# Substitutions in a minibinder against an actinomycete phosphopantetheine-binding protein

A surface that mixes exposed hydrophobic side chains with carboxylates poses a chemical problem: a partner must cover the former without stripping water from the latter and leaving their charges unpaired. Such a site was the subject here, on a phosphopantetheine-binding protein from Actinomycetes, and the partner was an 88-residue helical minibinder. All structures, and all verdicts on whether binding rose, fell or held steady, came from computation rather than experiment.

Target sequence: MAQNTEIGENTTSSTSSPDIGARVRDVVGSLVPGGRREVETGDQLTDLGFDSLGTLELAMALETEFDLGEVPEGQAVEMATVGDIEKLVSSLIGPTAAPGPQ

Starting binder sequence: SEIEEIKKEIEELIEMVKRFKKRFRRRYPDVADDEFFNKLLKKIKRKMKSSSTSEELRKVKEEAKEELLERLRKILKRIRERRRRRKQ

Structure prediction before any mutation:
């Protein structure tokens, strides 16, 4: 639903491609306890209401959204902020997709 | 009221169990444990119905959360171990 961005070229050309961060925030927002809401990179997961189960569900949703094949051991549960999740997902997509220097 | 708040929290937990069941069934059908999820849902609903105090409802919620978390950790460990074996 990216059509009808009726704003001028300066704005439209800047926002034409969603990034990994925006997709992560969308997944997080869809799983906020109490109902979907918009979230920001700096938001703390506990302030949004995530507990151990909610965080685990989020990890599985992210694995599905980004088709992650492998999650580093011991890192799935203790993510503190939305930004921490963005960094984790970016690292999993980037390094594992390209053989060579990391 | 406190009882109504806890009941809402338990209903949210029920929906979460349903979401986990759906995700495993769709993404990891070979490790999906539909029987566990179905039994847990039935247990939660039965215990809610037989509970009359906020303390009893809180216990239903906490015990169900713990049981769910334990099973999820086992399933996820199995998935990770299967991924490692495929790399041999």
């Amino acid at each position: 639903m990216a059509q009808n961005t009726e704003i001028g070229e300066n704005t439209t050309s800047s926002t034409s491609s969603p990034d990994i961060g925006a997709r992560v925030r969308d997944v997080v927002g869809s799983l906020v306890p109490g109902g979907r809401r918009e979230v920001e990179t700096g938001d703390q997961l506990t302030d949004l209401g995530f507990d151990s189960l909610g965080t685990l569900e989020l990890a599985m949703a992210l694995e599905t959204e980004f088709d992650l094949g492998e999650v580093p051991e011991g890192q799935a549960v203790e993510m503190a902020t939305v930004g921490d999740i963005e960094k984790l997902v970016s690292s999993l997509i980037g390094p594992t997709a390209a053989p060579g220097p990391q | 009221s406190e009882i109504e708040e806890i009941k809402k929290e338990i209903e949210e937990l029920i929906e979460m169990v349903k979401r986990f069941k759906k995700r495993f069934r769709r993404r990891y059908p070979d490790v999906a444990d539909d029987e566990f999820f179905n039994k847990l849902l039935k247990k939660i609903k039965r215990k809610m119905k037989s509970s009359s105090t906020s303390e009893e409802l809180r216990k239903v919620k906490e015990e169900a959360k713990e049981e769910l978390l334990e099973r999820l950790r086992k399933i996820l460990k199995r998935i990770r171990e299967r991924r490692r074996r495929r790399k041999q």

In the starting model, binder helices 1 and 3 lay against target L53, L56 and M60, with basic side chains reaching target D51, E57 and D67. Each step was compared with the parent sequence, meaning the best design up to that point. Residues belong to the binder unless assigned to the target.

## Step 1: R27K + R73L

R27, on helix 1, formed a salt bridge with target D67, while R73, on helix 3, had no steady contact. The variant was predicted to bind more tightly and became the parent sequence. K27 only grazed target T64, L73 only grazed target E73, and L76 lost its packing against target M60. These contacts did not explain the gain.

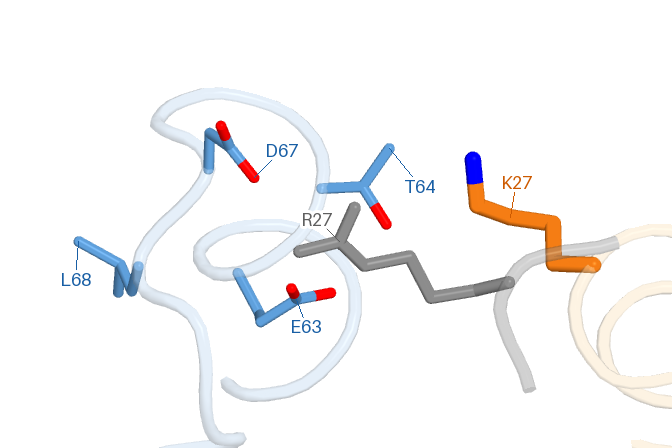
R27K near target E63, T64 and D67, with the old side chain in gray, the new one in orange and target residues in blue. Only one of the repeated predictions is pictured each time, with dashes for its possible hydrogen bonds; the text follows the consensus of the predictions, so the two can differ.

## Step 2: L13D + R19N + F20A

On helix 1, L13 brushed target L53, R19 paired with target E57, and F20 packed against target E57 and M60. Predicted binding was much weaker, and the variant was discarded. No reliable pose emerged. Losing a charge pair and a large hydrophobic side chain together was a plausible cause.

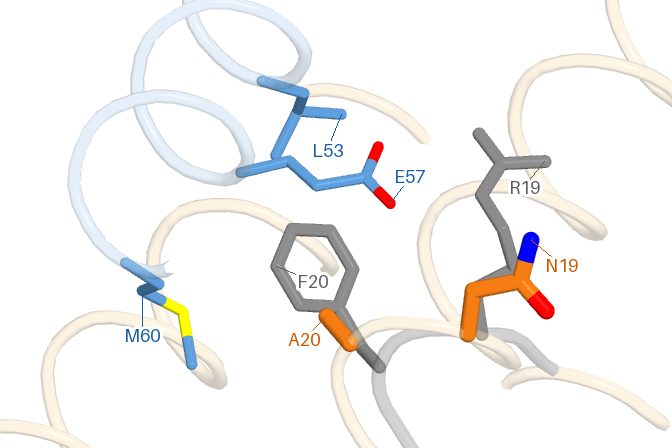
F20A and R19N, overlaid on the parent pose, beside target L53, E57 and M60.

## Step 3: E9Q + F20I + R23F

E9 had no lasting contact. F20 lay against target E57 and M60, and R23 packed on target M60 and hydrogen-bonded to target T64. Predicted affinity increased, so all three substitutions were carried forward.

Q9 stayed free, I20 retained target M60, and F23 spanned target M60 and V71. L72 also came to rest on target M60. Fuller nonpolar cover of this methionine may have outweighed the lost hydrogen bond, although no substitution was tested alone.

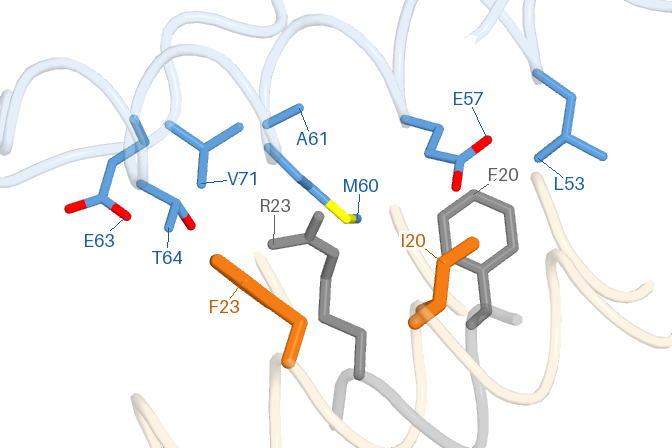
R23F and F20I around target E57, M60, T64 and V71.

## Step 4: I20K + F23L

Both I20 and F23 packed against target M60, and F23 also reached target V71. The calculation strongly disfavored the pair, which was not kept. The binder could not be placed with confidence. Lysine would bring a charge to the methionine, and leucine offers less surface than an aromatic ring, so either could have contributed.

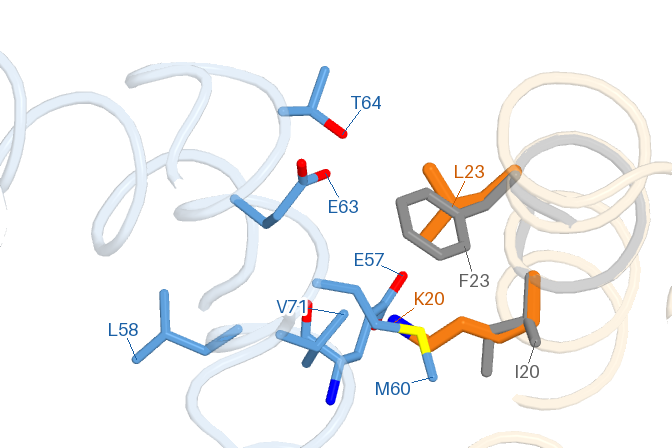
F23L and I20K, superposed on the parent pose, near target E57, M60 and V71.

## Step 5: E12Y + M16W + F23L

E12 skimmed target loop residues G34 and G35, M16 packed against target L53 and E57, and F23 covered target M60 and V71. This variant was predicted to bind far more weakly and was dropped. Its pose was uncertain. Tryptophan may have crowded position 16, but F23L, shared with step 4, was also suspect.

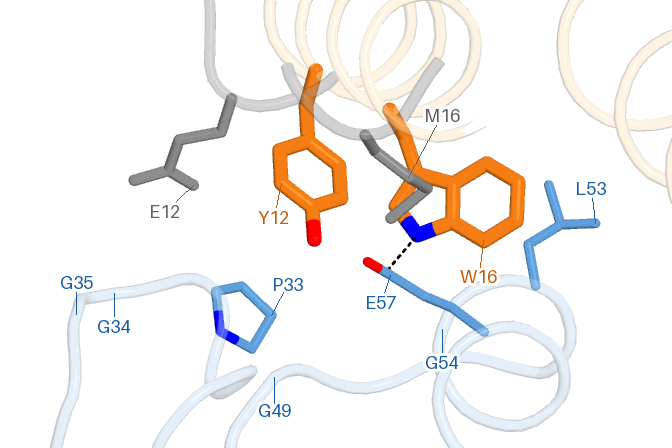
M16W and E12Y near target G34, G35, L53 and E57.

## Step 6: F24M + Y28M + L68A

F24 rested on target M60, Y28 in the following loop lightly touched target G69 and E70, and L68 on helix 3 packed against target L53. Predicted affinity decreased sharply, and the parent sequence stood. No dependable complex was obtained, perhaps because nonpolar packing had been thinned at target M60 and L53 at once.

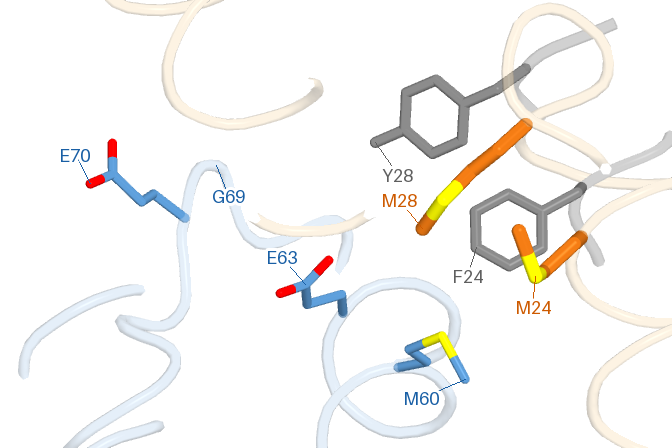
Y28M and F24M near target M60, E63, G69 and E70.

## Step 7: K49A + L72A

K49, on helix 2, made no steady contact, whereas L72, on helix 3, packed against target L56 and M60. The calculation favored the variant, and it became the parent sequence. A49 remained out of contact, and A72 only just reached target L56 and M60. A smaller side chain may have let the surrounding residues settle better, but the contacts did not establish this or exclude a role for K49A.

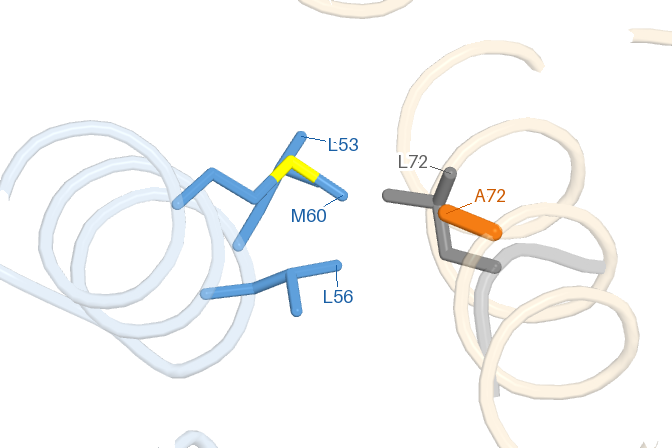
L72A facing target L53, L56 and M60.

## Step 8: E12L + L68K

E12 grazed target G34, and L68 packed against target L53. Binding was predicted to be much weaker, and neither substitution was retained. The model gave no trustworthy pose. As in step 6, target L53 had been deprived of a leucine partner, here in exchange for a charge that would be costly to bury.

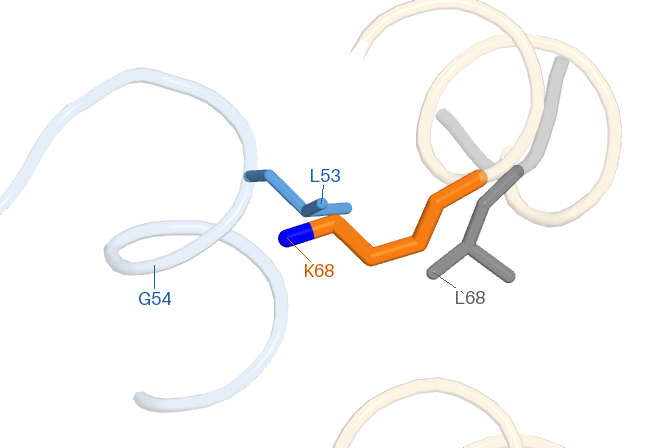
L68K, overlaid on the parent pose, beside target L53 and G54.

## Step 9: M16S + F23Y + S54V

M16 packed against target L53 and F23 against target M60 and V71, while S54, on helix 3, had no steady contact. The variant was predicted to bind more tightly and replaced the parent sequence.

S16 hydrogen-bonded to target E57. Y23 kept the packing of the phenylalanine and added a hydrogen bond to target E63, while V54 stayed out of contact. Elsewhere, I20 gained packing against target E57, and L69 moved off target L53. Hydroxyl groups probably suited the carboxylates bordering the hydrophobic patch, though the individual contributions were not resolved.

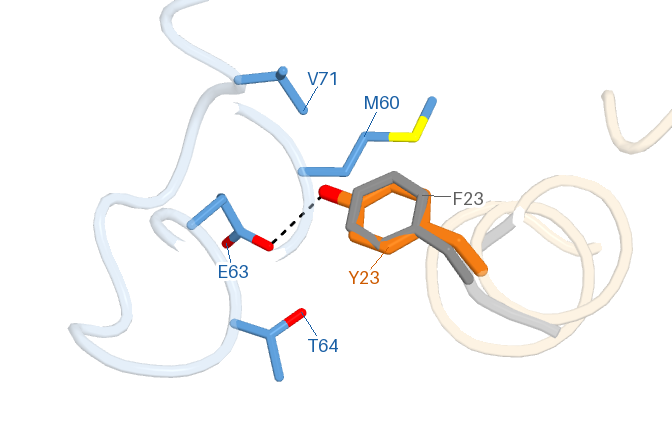
F23Y among target M60, E63, T64 and V71.

## Step 10: E2M + K74E + K77R

Neither E2 on helix 1 nor K74 and K77 on helix 3 touched the target steadily. Predicted binding was essentially unchanged, and the parent sequence was retained. The new side chains were equally uninvolved, which probably explained why even a charge reversal was tolerated.

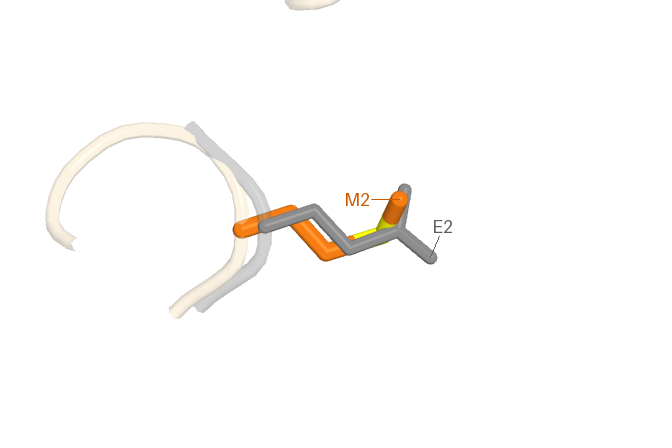
E2M, with no target residue close enough to be drawn.

## Step 11: A72L + R80M + R83E

Along helix 3, A72 lightly touched target L56, R80 formed salt bridges with target E70 and E73, and R83 hydrogen-bonded to the backbone of target G69. Predicted affinity decreased greatly, and the variant was set aside.

L72 again packed against target L56 and M60, but M80 and E83 merely brushed the former partners of the arginines. Replacing positive with neutral and negative side chains beside an acidic loop was the likeliest cause, although step 7 suggested that the leucine might also have cost something.

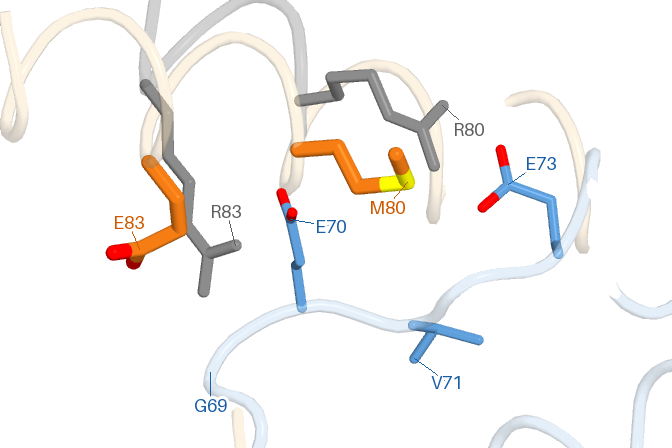
R80M and R83E beside target G69, E70, V71 and E73.

## Step 12: I20H + L68Y + L76W

I20 packed against target E57 and M60, L68 against target L53, and L76 against target V71 and E73. The combination was heavily disfavored by the calculation and went no further. No convincing pose was found. Bulkier, partly polar rings may have fitted poorly where aliphatic side chains had been.

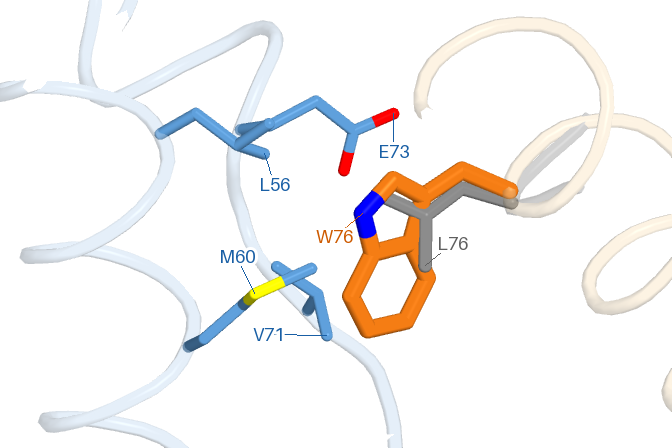
L76W, superposed on the parent pose, near target L56, M60, V71 and E73.

## Step 13: E12Q + Y23E + F24V

E12 skimmed target G34. Y23 covered target M60 and V71 and hydrogen-bonded to target E63, and F24 also lay on target M60. Predicted binding was far weaker, leaving the parent sequence in place. The pose was not reliable. Both rings over the methionine were gone, and glutamate at position 23 would be expected to repel target E63.

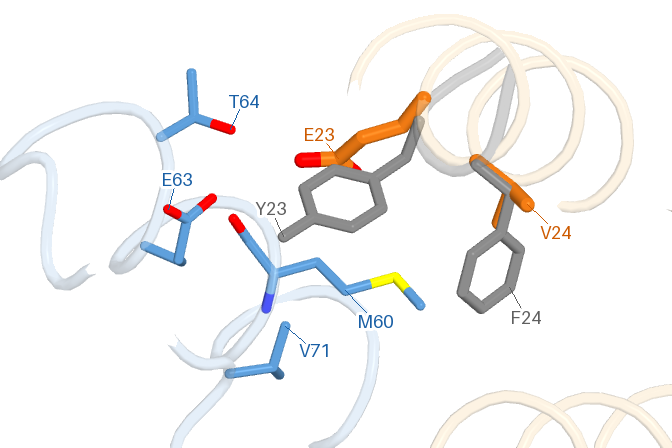
Y23E and F24V, overlaid on the parent pose, near target M60, E63 and V71.

## Step 14: I20N + F24Y + K27W

I20 contacted target E57 and M60, F24 packed on target M60, and K27 by now formed a salt bridge with target E63. The variant was predicted to bind much more weakly and was not adopted. Its placement was uncertain. Added polarity around the methionine and loss of the charge pair were both possible reasons.

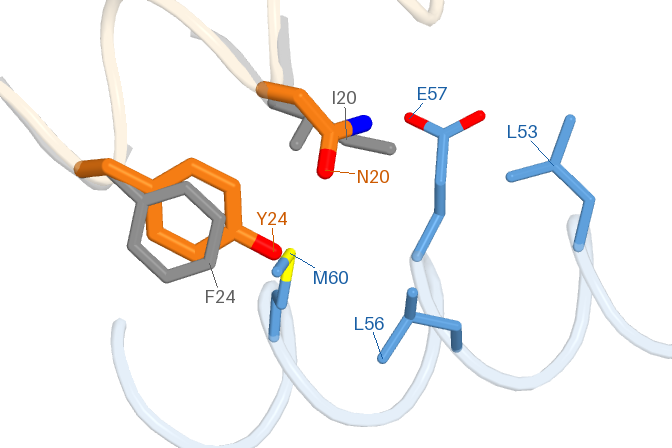
I20N and F24Y, superposed on the parent pose, near target L56, E57 and M60.

## Step 15: L73F + R80Y

L73 made glancing contact with target L56 and E73, and R80 paired with target E70 and E73. Predicted affinity fell steeply, so the parent sequence was kept.

F73 packed against target L56 and E73, and L69 regained target L53. Y80 lay on target E70 and hydrogen-bonded to the backbone of target V71. These additions apparently did not make up for the lost salt bridges, which, together with step 11, pointed to a need for positive charge at position 80.

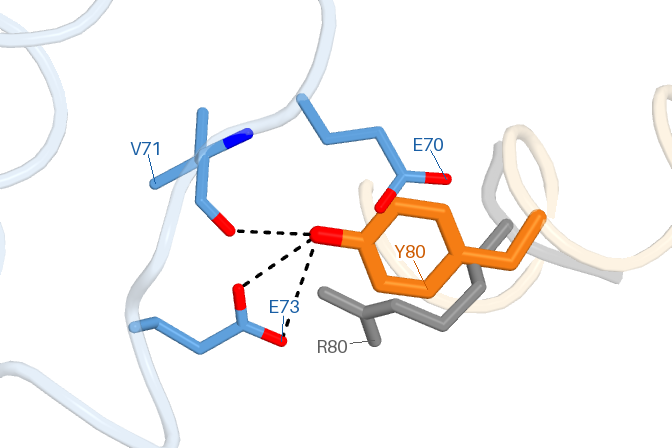
R80Y beside target E70, V71 and E73.

## Step 16: S16W + L69N

S16 hydrogen-bonded to target E57, and L69 packed against target S52 and L56. The calculation strongly disfavored this pair, and it was discarded. No confident binding mode emerged. As in step 5, tryptophan may have been too large for a position that had accepted methionine and serine, and asparagine would be a poor partner for target L56.

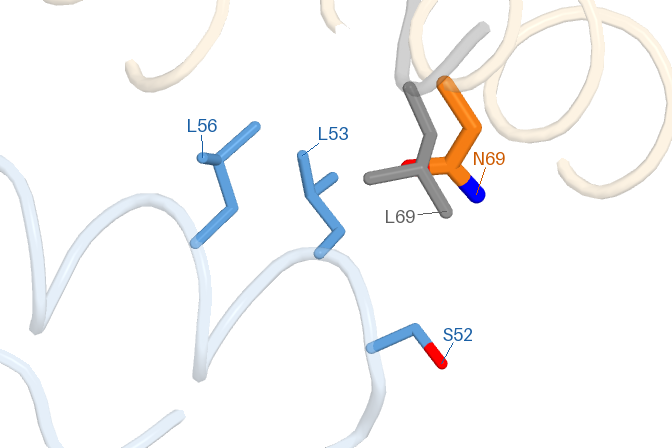
L69N, overlaid on the parent pose, near target S52, L53 and L56.

## Step 17: R19H + Y23M

R19 formed a salt bridge with target E57, while Y23 packed against target M60 and V71 and hydrogen-bonded to target E63. Predicted binding was much weaker, and the variant was not carried forward.

H19 packed against and hydrogen-bonded to target E57, but without a salt bridge. M23 lay on target M60 and A61, no longer engaging target V71 or E63. K27 lost its pairing with target E63 and L76 its packing on target V71, although E12 gained a hydrogen bond to the backbone of target G34. The ring at position 23 may therefore have helped to seat neighboring residues.

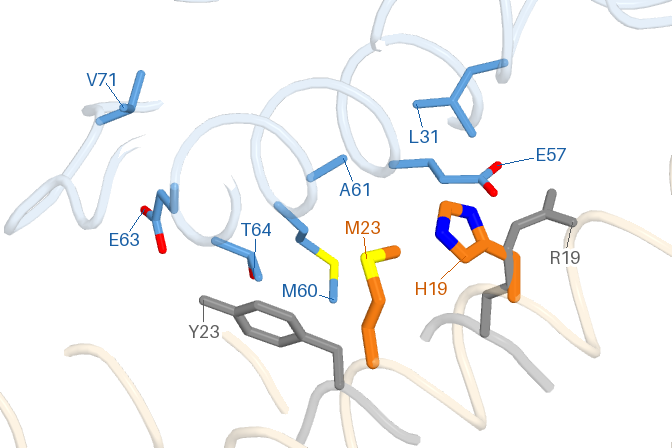
Y23M and R19H near target E57, M60, A61, E63 and V71.

## Step 18: D34E + K39N

D34 and K39, both on helix 2, had no steady contact with the target. Predicted affinity stayed about the same, and the parent sequence remained. E34 and N39 made no lasting contacts either, consistent with this helix lying away from the interface.

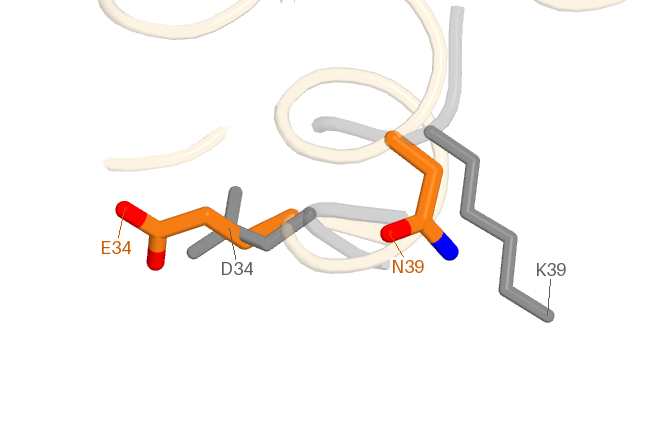
D34E and K39N, with no target residue near enough to be shown.

## Step 19: K39N + K59R

K39 on helix 2 and K59 on helix 3 both lacked a steady target partner. The calculation showed no appreciable preference, so the parent sequence was retained. N39 and R59 also stayed clear of the target, and these polar exchanges presumably left the interface undisturbed.

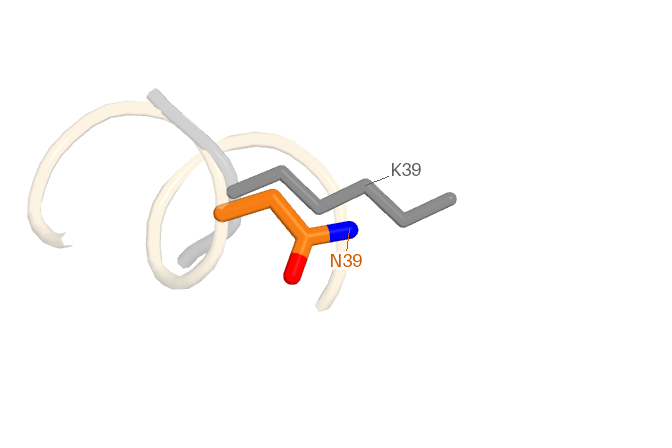
K39N, with no target residue within drawing range.

## The best design and what the target favors

The best design was the one from step 9, which carried E9Q + M16S + F20I + R23Y + R27K + K49A + S54V + L72A + R73L relative to the start. It was predicted to bind far more tightly than the starting binder, and its interface was modelled with confidence.

Final binder sequence: SEIEEIKKQIEELIESVKRIKKYFRRKYPDVADDEFFNKLLKKIKRKMASSSTVEELRKVKEEAKEELLERALKILKRIRERRRRRKQ

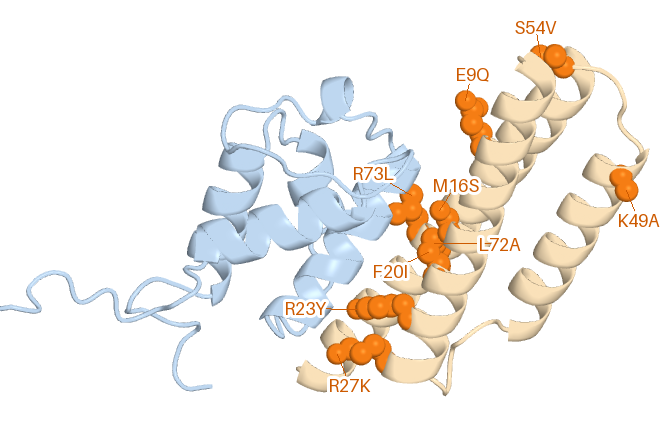
The whole final complex, with the target in pale blue, the binder in pale orange and side chains that differ from the start as orange spheres.

Because substitutions were made in groups, preferences at single positions remained inferences. The predictions favored a hydrophobic center, with I20, an aromatic ring at position 23 and F24 around target M60. L68 covered target L53, L69 met target S52 and L56, and L76 lay on target V71 and E73. More bulk was not always preferred, as the best design had alanine at position 72 and serine at position 16.

Around this center, the predictions favored cations and hydrogen-bond donors. S16 and R19 served target E57, the Y23 hydroxyl and K27 served target E63, and K65 paired with target D51. R80 paired with target E70 and E73, and R83 bonded to the backbone of target G69.

The changes to avoid, by these predictions, were polar or charged residues at positions 20, 68 and 69, loss of the rings at 23 and 24, tryptophan at 16, and removal of the arginines at 19 and 80, all of which occurred only in strongly disfavored variants.